The starting design was a 63-residue helical minibinder set against a bacterial [ribosomal protein bS18]-alanine N-acetyltransferase. Its first helix lay along a target helix and the loop after it, while its third helix rested on the target's strands.

Target sequence: MIVPISKEKISEILEIEHESYSLPWSERMFLAEFENELGISFGYEVNGKLVGFIFAWMIFEDIHINNIAVAQAERRKGIGRKLLEHTFNEVRKKGVTKAMLEVRPSNKAALELYSQYGFKLMSVRKKYYTDTNEDALILIAELNR

Starting binder: DKFEDDILEAKEILVSLAKNKEDQFEEKVERFRKIMKKLEENDPDGFPQILMFEEIFEKIKKR

Modelled complex:
């Protein structure tokens, strides 16, 4: 079930984040997002437990997806897709027409998901991810109807 | 973590500019650029948001 996220879920957020990323956000970074006036976020809950999240910024006609993750045990069940679709449906109502994000080339599952939603390569930041020296792929999608 | 204060300040400057660009614009731009230069010079491990900050900043400036 997709729900708004509150800071009371911070422990569950951090658990998912730390199993998902080698360079995880800190608790302070997540708590700051709840105070961020540009921020929009959604969670996916199963039996009251948070198992996925999305954090984004709305800026004018754009949405920038900052962080999206699904608990390892719950992957490949369409949760990432549901989070993305819900977010796009909500921001279209507010006049958003474009989405942007960054992704590692090695994240094949995310790249496959993003291509299904019309994300295309906009630019590359060479050796951006310091842990692996991977490039960052900056992708953009049109959200027009 | 030792650059988290800088990252959070840069983030708040971006939010402030997006909401009211004209309020102390030149002071905020100068402070933002100083922070971003510091982060770049110190190899900001664990800060994947920094790339987005520059793109957001440029979008705000063009409006």
């Amino acid at each position: 079930m997709i729900v708004p996220i509150s800071k009371e879920k911070i422990s569950e957020i951090l658990e998912i984040e730390h199993e998902s990323y080698s360079l995880p956000w800190s608790e302070r970074m997540f708590l700051a997002e709840f105070e961020n006036e540009l921020g929009i976020s959604f969670g996916y809950e199963v039996n009251g437990k948070l198992v996925g999240f999305i954090f984004a910024w709305m800026i004018f006609e754009d949405i920038h997806i900052n962080n999206i993750a699904v608990a390892q045990a719950e992957r490949r069940k369409g949760i990432g897709r549901k989070l993305l679709e819900h977010t796009f449906n909500e921001v279209r109502k507010k006049g958003v027409t474009k989405a942007m994000l960054e992704v590692r080339p090695s994240n094949k599952a995310a790249l496959e998901l993003y291509s299904q939603y019309g994300f295309k390569l906009m630019s590359v930041r060479k050796k951006y991810y310091t842990d692996t020296n991977e490039d960052a792929l900056i992708l953009i999608a049109e959200l027009n109807r | 973590d030792k650059f988290e204060d800088d990252i959070l300040e840069a983030k708040e400057i971006l939010v402030s500019l997006a909401k009211n660009k004209e309020d102390q614009f030149e002071e905020k731009v100068e402070r933002f650029r100083k922070i971003m230069k510091k982060l770049e010079e110190n190899d900001p491990d664990g800060f994947p948001q920094i790339l987005m900050f520059e793109e957001i900043f440029e979008k705000i400036k063009k409006r």

All structures and binding outcomes here were computed, and none was measured. Each mutant was built on the best design so far, called the parent sequence, and compared with it. Swaps always refer to binder residues.

The first mutant paired D5N with F53P. D5 had formed a salt bridge with target R28, and F53 had no steady contact. Evaluated for predicted binding, the pair was called unfavorable. N5 kept only a hydrogen bond to target R28, and proline probably disturbed helix 3.

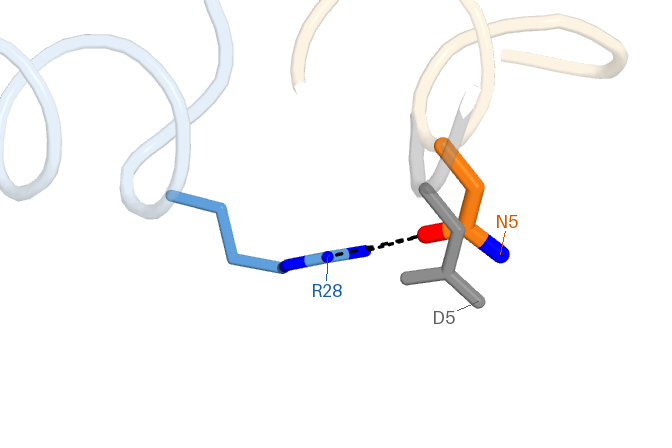
Close-up of D5N beside target R28, with the old side chain gray, the new one orange and target residues blue. Each close-up shows one of several predicted models, with close polar atoms joined by dashes; the description keeps to bonds found in a majority of the models.

Next came K11Q and E55F. K11 had paired with target E33 and leaned on W57, while E55 touched target M100. Predicted recognition was about equal to the parent sequence's. Q11 hydrogen-bonded to target E33, and F55 spread over target H64, M100, M122 and I138 without a net benefit.

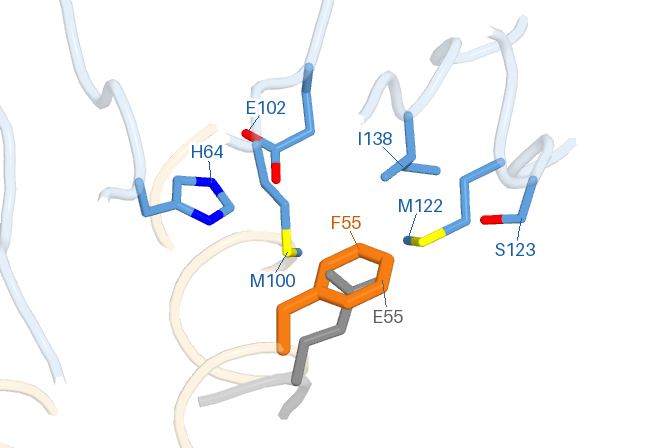
E55F with target H64, M100, M122 and I138.

D45T and I60W changed a hydrogen-bond partner of target T130 and a neighbor of target F60, respectively. In summary, a predicted setback. Both contacts survived and T45 added target L23, but binder L51 lost target E102 and binder I56 lost target W57, suggesting that helix 3 had shifted.

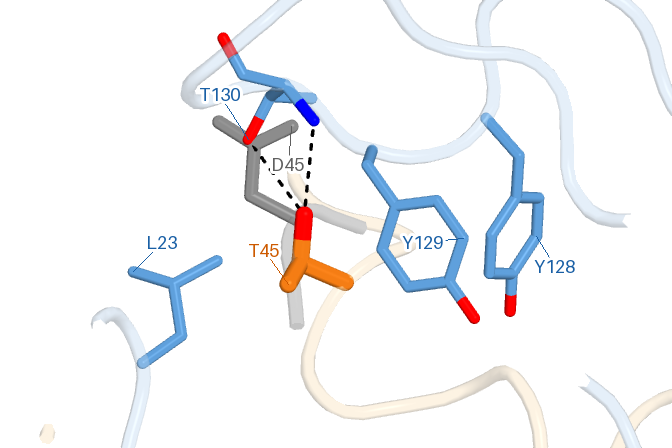
D45T with target L23, Y129 and T130, the old binder laid onto the new pose.

L8A and L51M replaced leucines, the first against target R28 and M29, the second against target E102, R125, Y128 and I138. The computed call was strongly unfavorable. The mutant could not be placed reliably, leaving no contacts to explain the result.

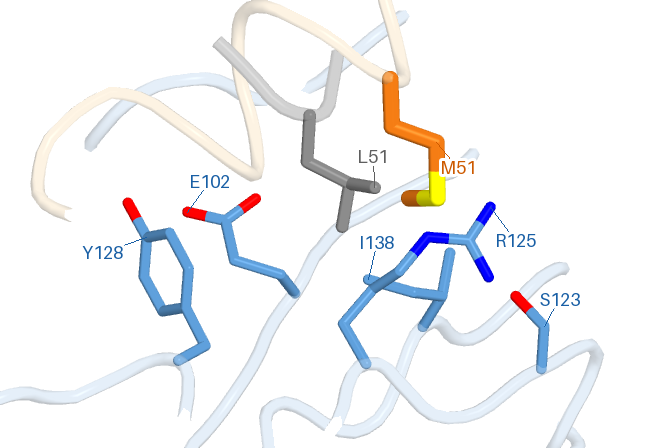
L51M with target E102, R125, Y128 and I138.

F47T was combined with R63H. F47 had made a backbone hydrogen bond to target Y128, and R63 had rested on target F60 and paired with E61. Predicted recognition improved, and this mutant became the parent sequence. T47 kept the backbone bond and H63 stayed on target F60. Binder K59 took over target E61 and binder Q49 reached target M29, which may have helped.

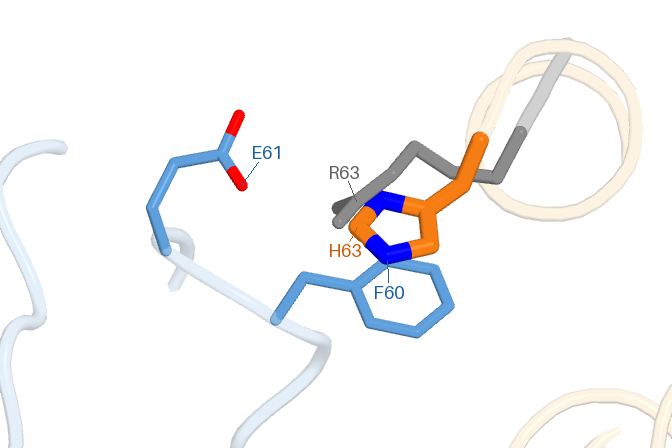
R63H with target F60 and E61.

E4R and M52Q followed. E4 had bonded to target S26 and R28 and touched M29, while M52 lay on target M100 and I138. The prediction was a large setback. R4 merely touched target S26, and Q52 moved toward target H64, N66 and E102. Positive charge near target R28, or the loss of a hydrophobic side chain at binder position 52, could have been responsible.

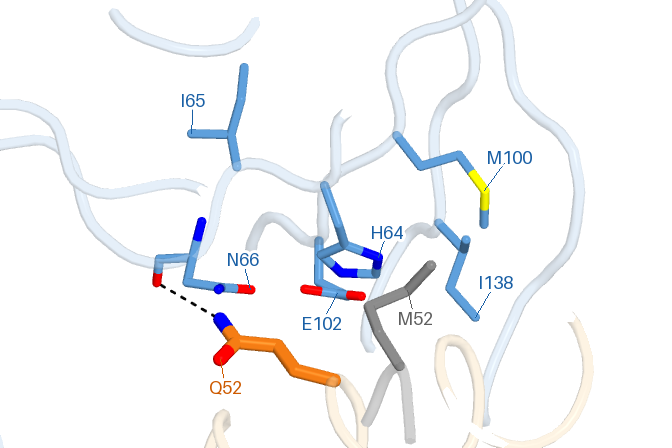
M52Q with target H64, N66, M100, E102 and I138.

L51V was tried with E55F. L51 had contacted target E102, R125, Y128 and A136, while E55 only grazed target M122. The predicted effect on binding was favorable, and both swaps were carried forward. V51 reached target I138 and made a backbone hydrogen bond to Y128, and F55 covered target M100, M122, S123 and I138. The smaller valine may have seated the helix better, though neither swap was tested alone.

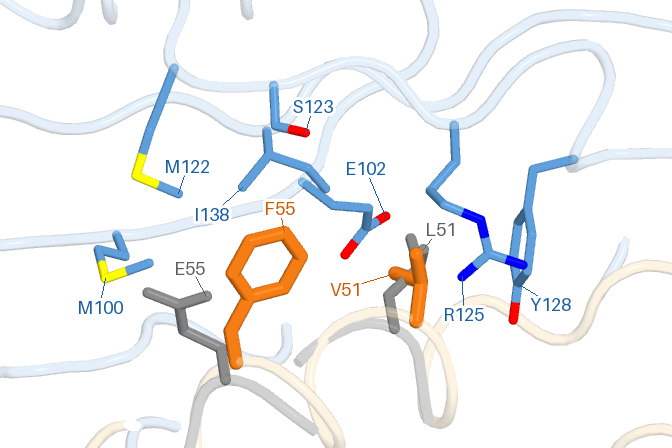
L51V and E55F with target M100, E102, M122, R125, Y128 and I138.

P48G, M52F and F55Q came together. P48 had touched target Y129, M52 target M100, E102 and I138, and F55 the patch around target M100 and M122. Modelled recognition improved, making this the parent sequence. F52 settled against target W57, H64, I65 and N66, Q55 retained target M100 and I138, and G48 brushed target Y128. Aromatic packing plausibly helped, as might a more flexible loop, where binder T47 gained a backbone bond to target W25.

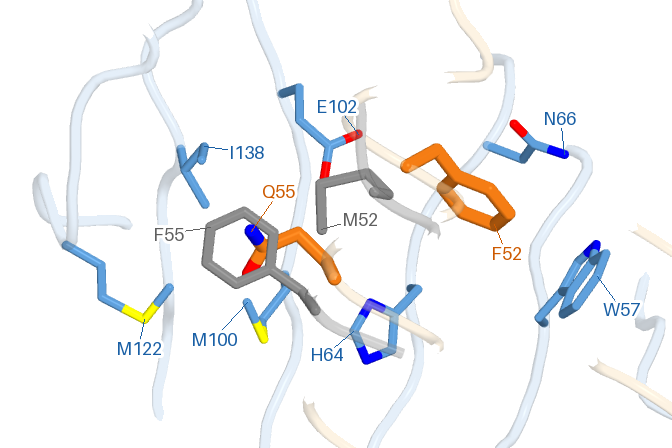
M52F and F55Q with target W57, H64, N66, M100 and I138.

K11Q returned alongside V51I. K11 had engaged target A32, E33, N36 and W57, and V51 sat among target E102, R125, Y128 and I138. The change was predicted to be neutral, so the parent sequence stayed. Q11 kept only target W57, and I51 packed like valine without its backbone bond. The lysine's salt bridge seemed dispensable.

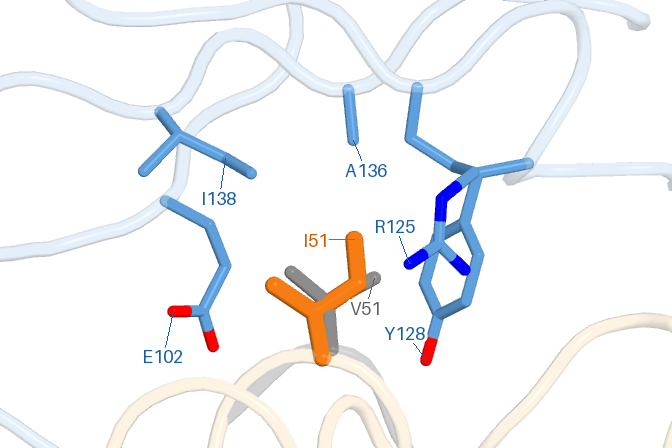
V51I with target E102, R125, Y128 and I138.

Another mutant carried D5E, K11N and Q49L. D5 had paired with target R28 and K11 with target E33, while Q49 lay on target W25 and M29 and hydrogen-bonded to N66. The computed call was unfavorable. E5 kept its salt bridge, and N11 still reached target E33 and W57. L49 gave up the bond to target N66 and binder T47 lost its bond to target W25, so the cost may have lain around this loop.

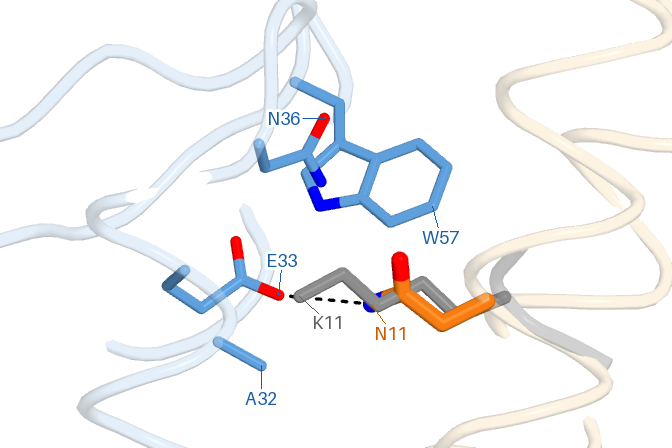
K11N with target A32, E33, N36 and W57.

E4I, I7L and T47Y were made together. E4 had bonded to target S26 and R28, I7 had grazed target M29, and T47 had rested on target W25 and M29. Predicted recognition roughly matched the parent sequence's. I4 and L7 both met target M29, and Y47 added target P24 while keeping the backbone bond to W25. New packing perhaps offset the lost polar bonds.

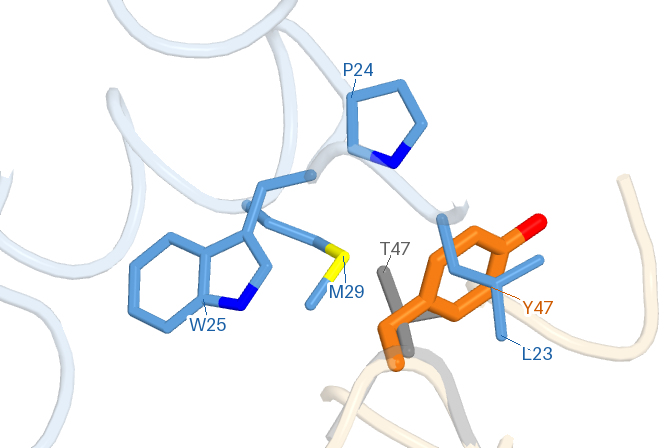
T47Y with target P24, W25 and M29.

E40I and P44I replaced a salt-bridge partner of target R125 and a proline resting on target T130. This amounted to a predicted setback. Neither isoleucine held a steady contact, so the mutant apparently surrendered interactions for nothing in return.

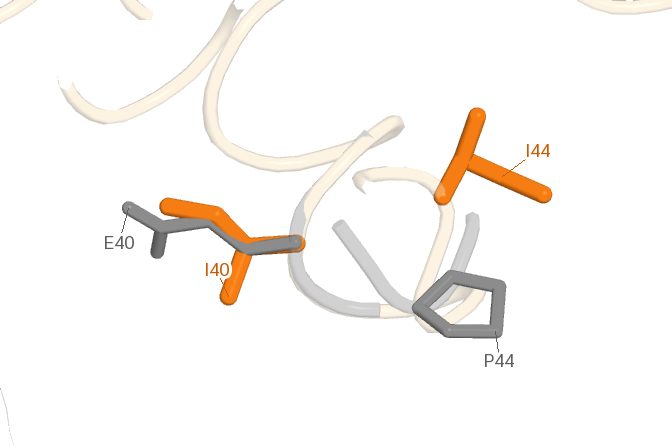
P44I and E40I, the old binder laid onto the new pose, with no target residue close enough to draw.

E4M and Q49Y altered the residue bonded to target S26 and R28 and the one bonded to target N66. The effect on binding was predicted to be strongly unfavorable. M4 touched target R28, and Y49 stayed on target W25 and M29 but lost N66. As with Q49L, binder T47 let go of target W25. Since isoleucine had been tolerated at position 4, Q49Y was the likelier cause.

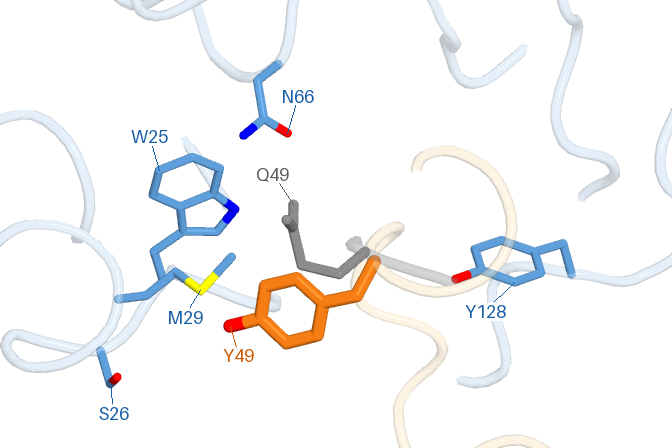
Q49Y with target W25, M29 and N66.

E4I, K11Q and V51I were then combined, at positions that had contacted target S26 and R28, target E33 and W57, and target Y128 and its surroundings, respectively. Modelled recognition was about equal to the parent sequence's. I4 lay on target R28 and M29, Q11 on target W57, and I51 in valine's place. Packing apparently sufficed at these positions.

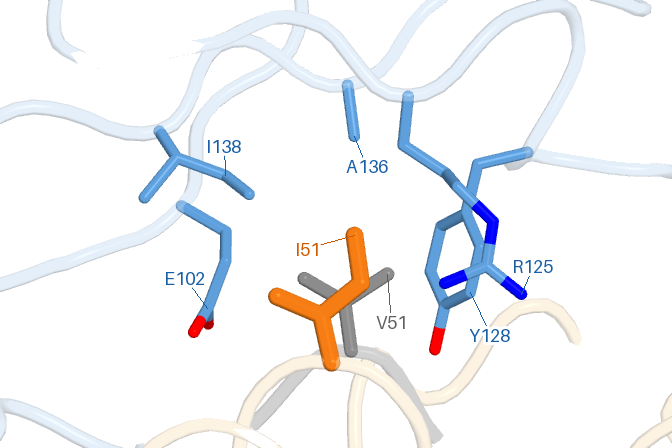
V51I among target E102, R125, Y128 and I138.

I7L was paired with F53Q. I7 had only skimmed target M29, and F53 by now rested on target W57. The result was a predicted setback. L7 behaved like isoleucine, whereas Q53 made no steady contact, pointing to the lost aromatic packing, although binder T47 also lost its grip on target W25.

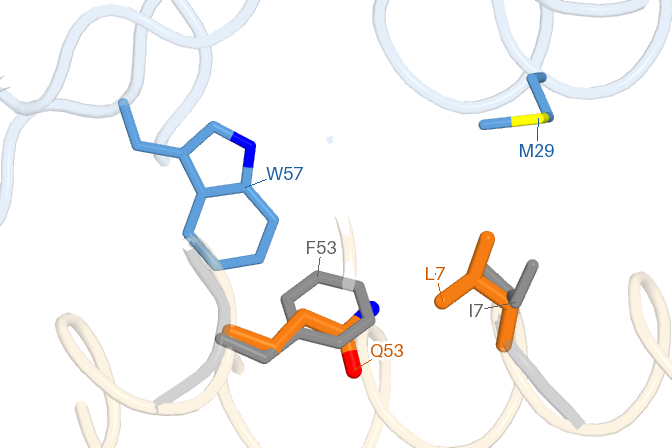
I7L and F53Q with target M29 and W57.

F52K and F53M replaced adjacent phenylalanines, both against target W57, with F52 also on target H64, I65 and N66. The computed call was unfavorable. K52 formed a salt bridge with target E102 and bonded to the N66 backbone, while M53 found no lasting partner. Those polar bonds seemingly could not replace the rings.

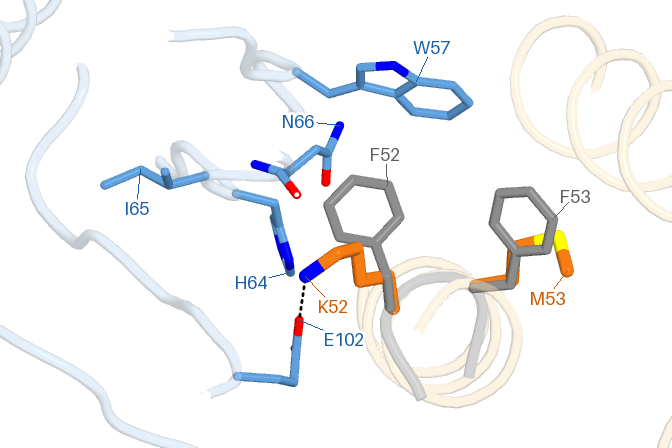
F52K and F53M with target W57, H64, N66 and E102.

L8M, F52A and K59S came next. L8 had touched target R28, F52 had sat beside target W57 and H64, and K59 had paired with target E61 and D62. Predicted recognition was poorer than the parent sequence's. M8 extended to target M29 and A32, and S59 hydrogen-bonded to target D62 and H64, but A52 made only glancing contact. The missing ring and salt bridges probably outweighed those gains.

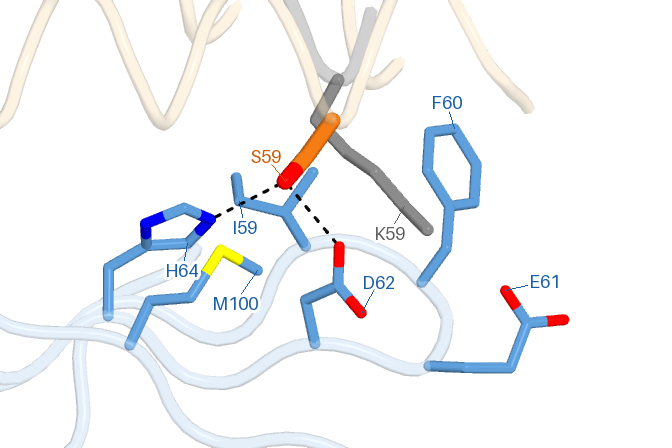
K59S with target F60, E61, D62 and H64.

The best design was the P48G, M52F and F55Q mutant, which differed from the start by F47T, P48G, L51V, M52F, E55Q and R63H. Its modelled interface was confident, and its predicted binding was far better than the starting design's.

Final binder: DKFEDDILEAKEILVSLAKNKEDQFEEKVERFRKIMKKLEENDPDGTGQIVFFEQIFEKIKKH

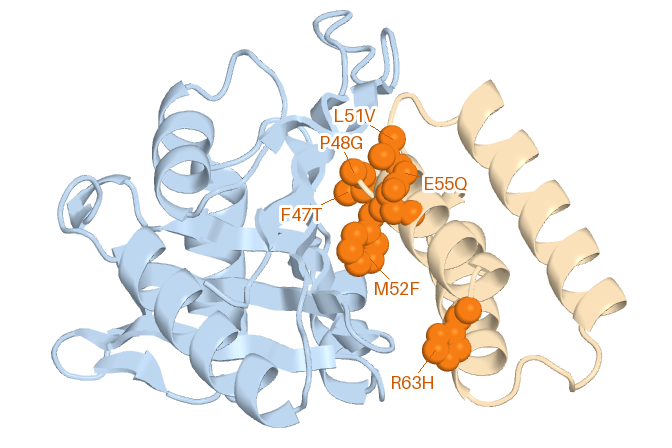
The final complex, with the target pale blue, the binder pale orange and side chains that differ from the start as orange spheres.

Although swaps were always tested in groups, the predictions favored an interface centered on helix 3 and the loop before it. They favored phenylalanines at binder positions 52 and 53 against target W57, valine or isoleucine at 51 beside target Y128 and I138, and glutamine at 49 bonded to target N66. Threonine or tyrosine at binder position 47 preserved the backbone bond to target W25. Around the rim, the best design matched binder E40 and E54 to target R125, and binder K59 to target E61 and D62. Helix 1 covered target W57 and L38 with hydrophobic side chains, and it tolerated isoleucine at position 4 and glutamine at 11.

The predictions argued against mutants with polar or tiny residues at binder position 52, leucine or tyrosine at 49, proline within helix 3, arginine facing target R28, or isoleucines at 40 and 44. The pairing of L8A with L51M was also strongly disfavored.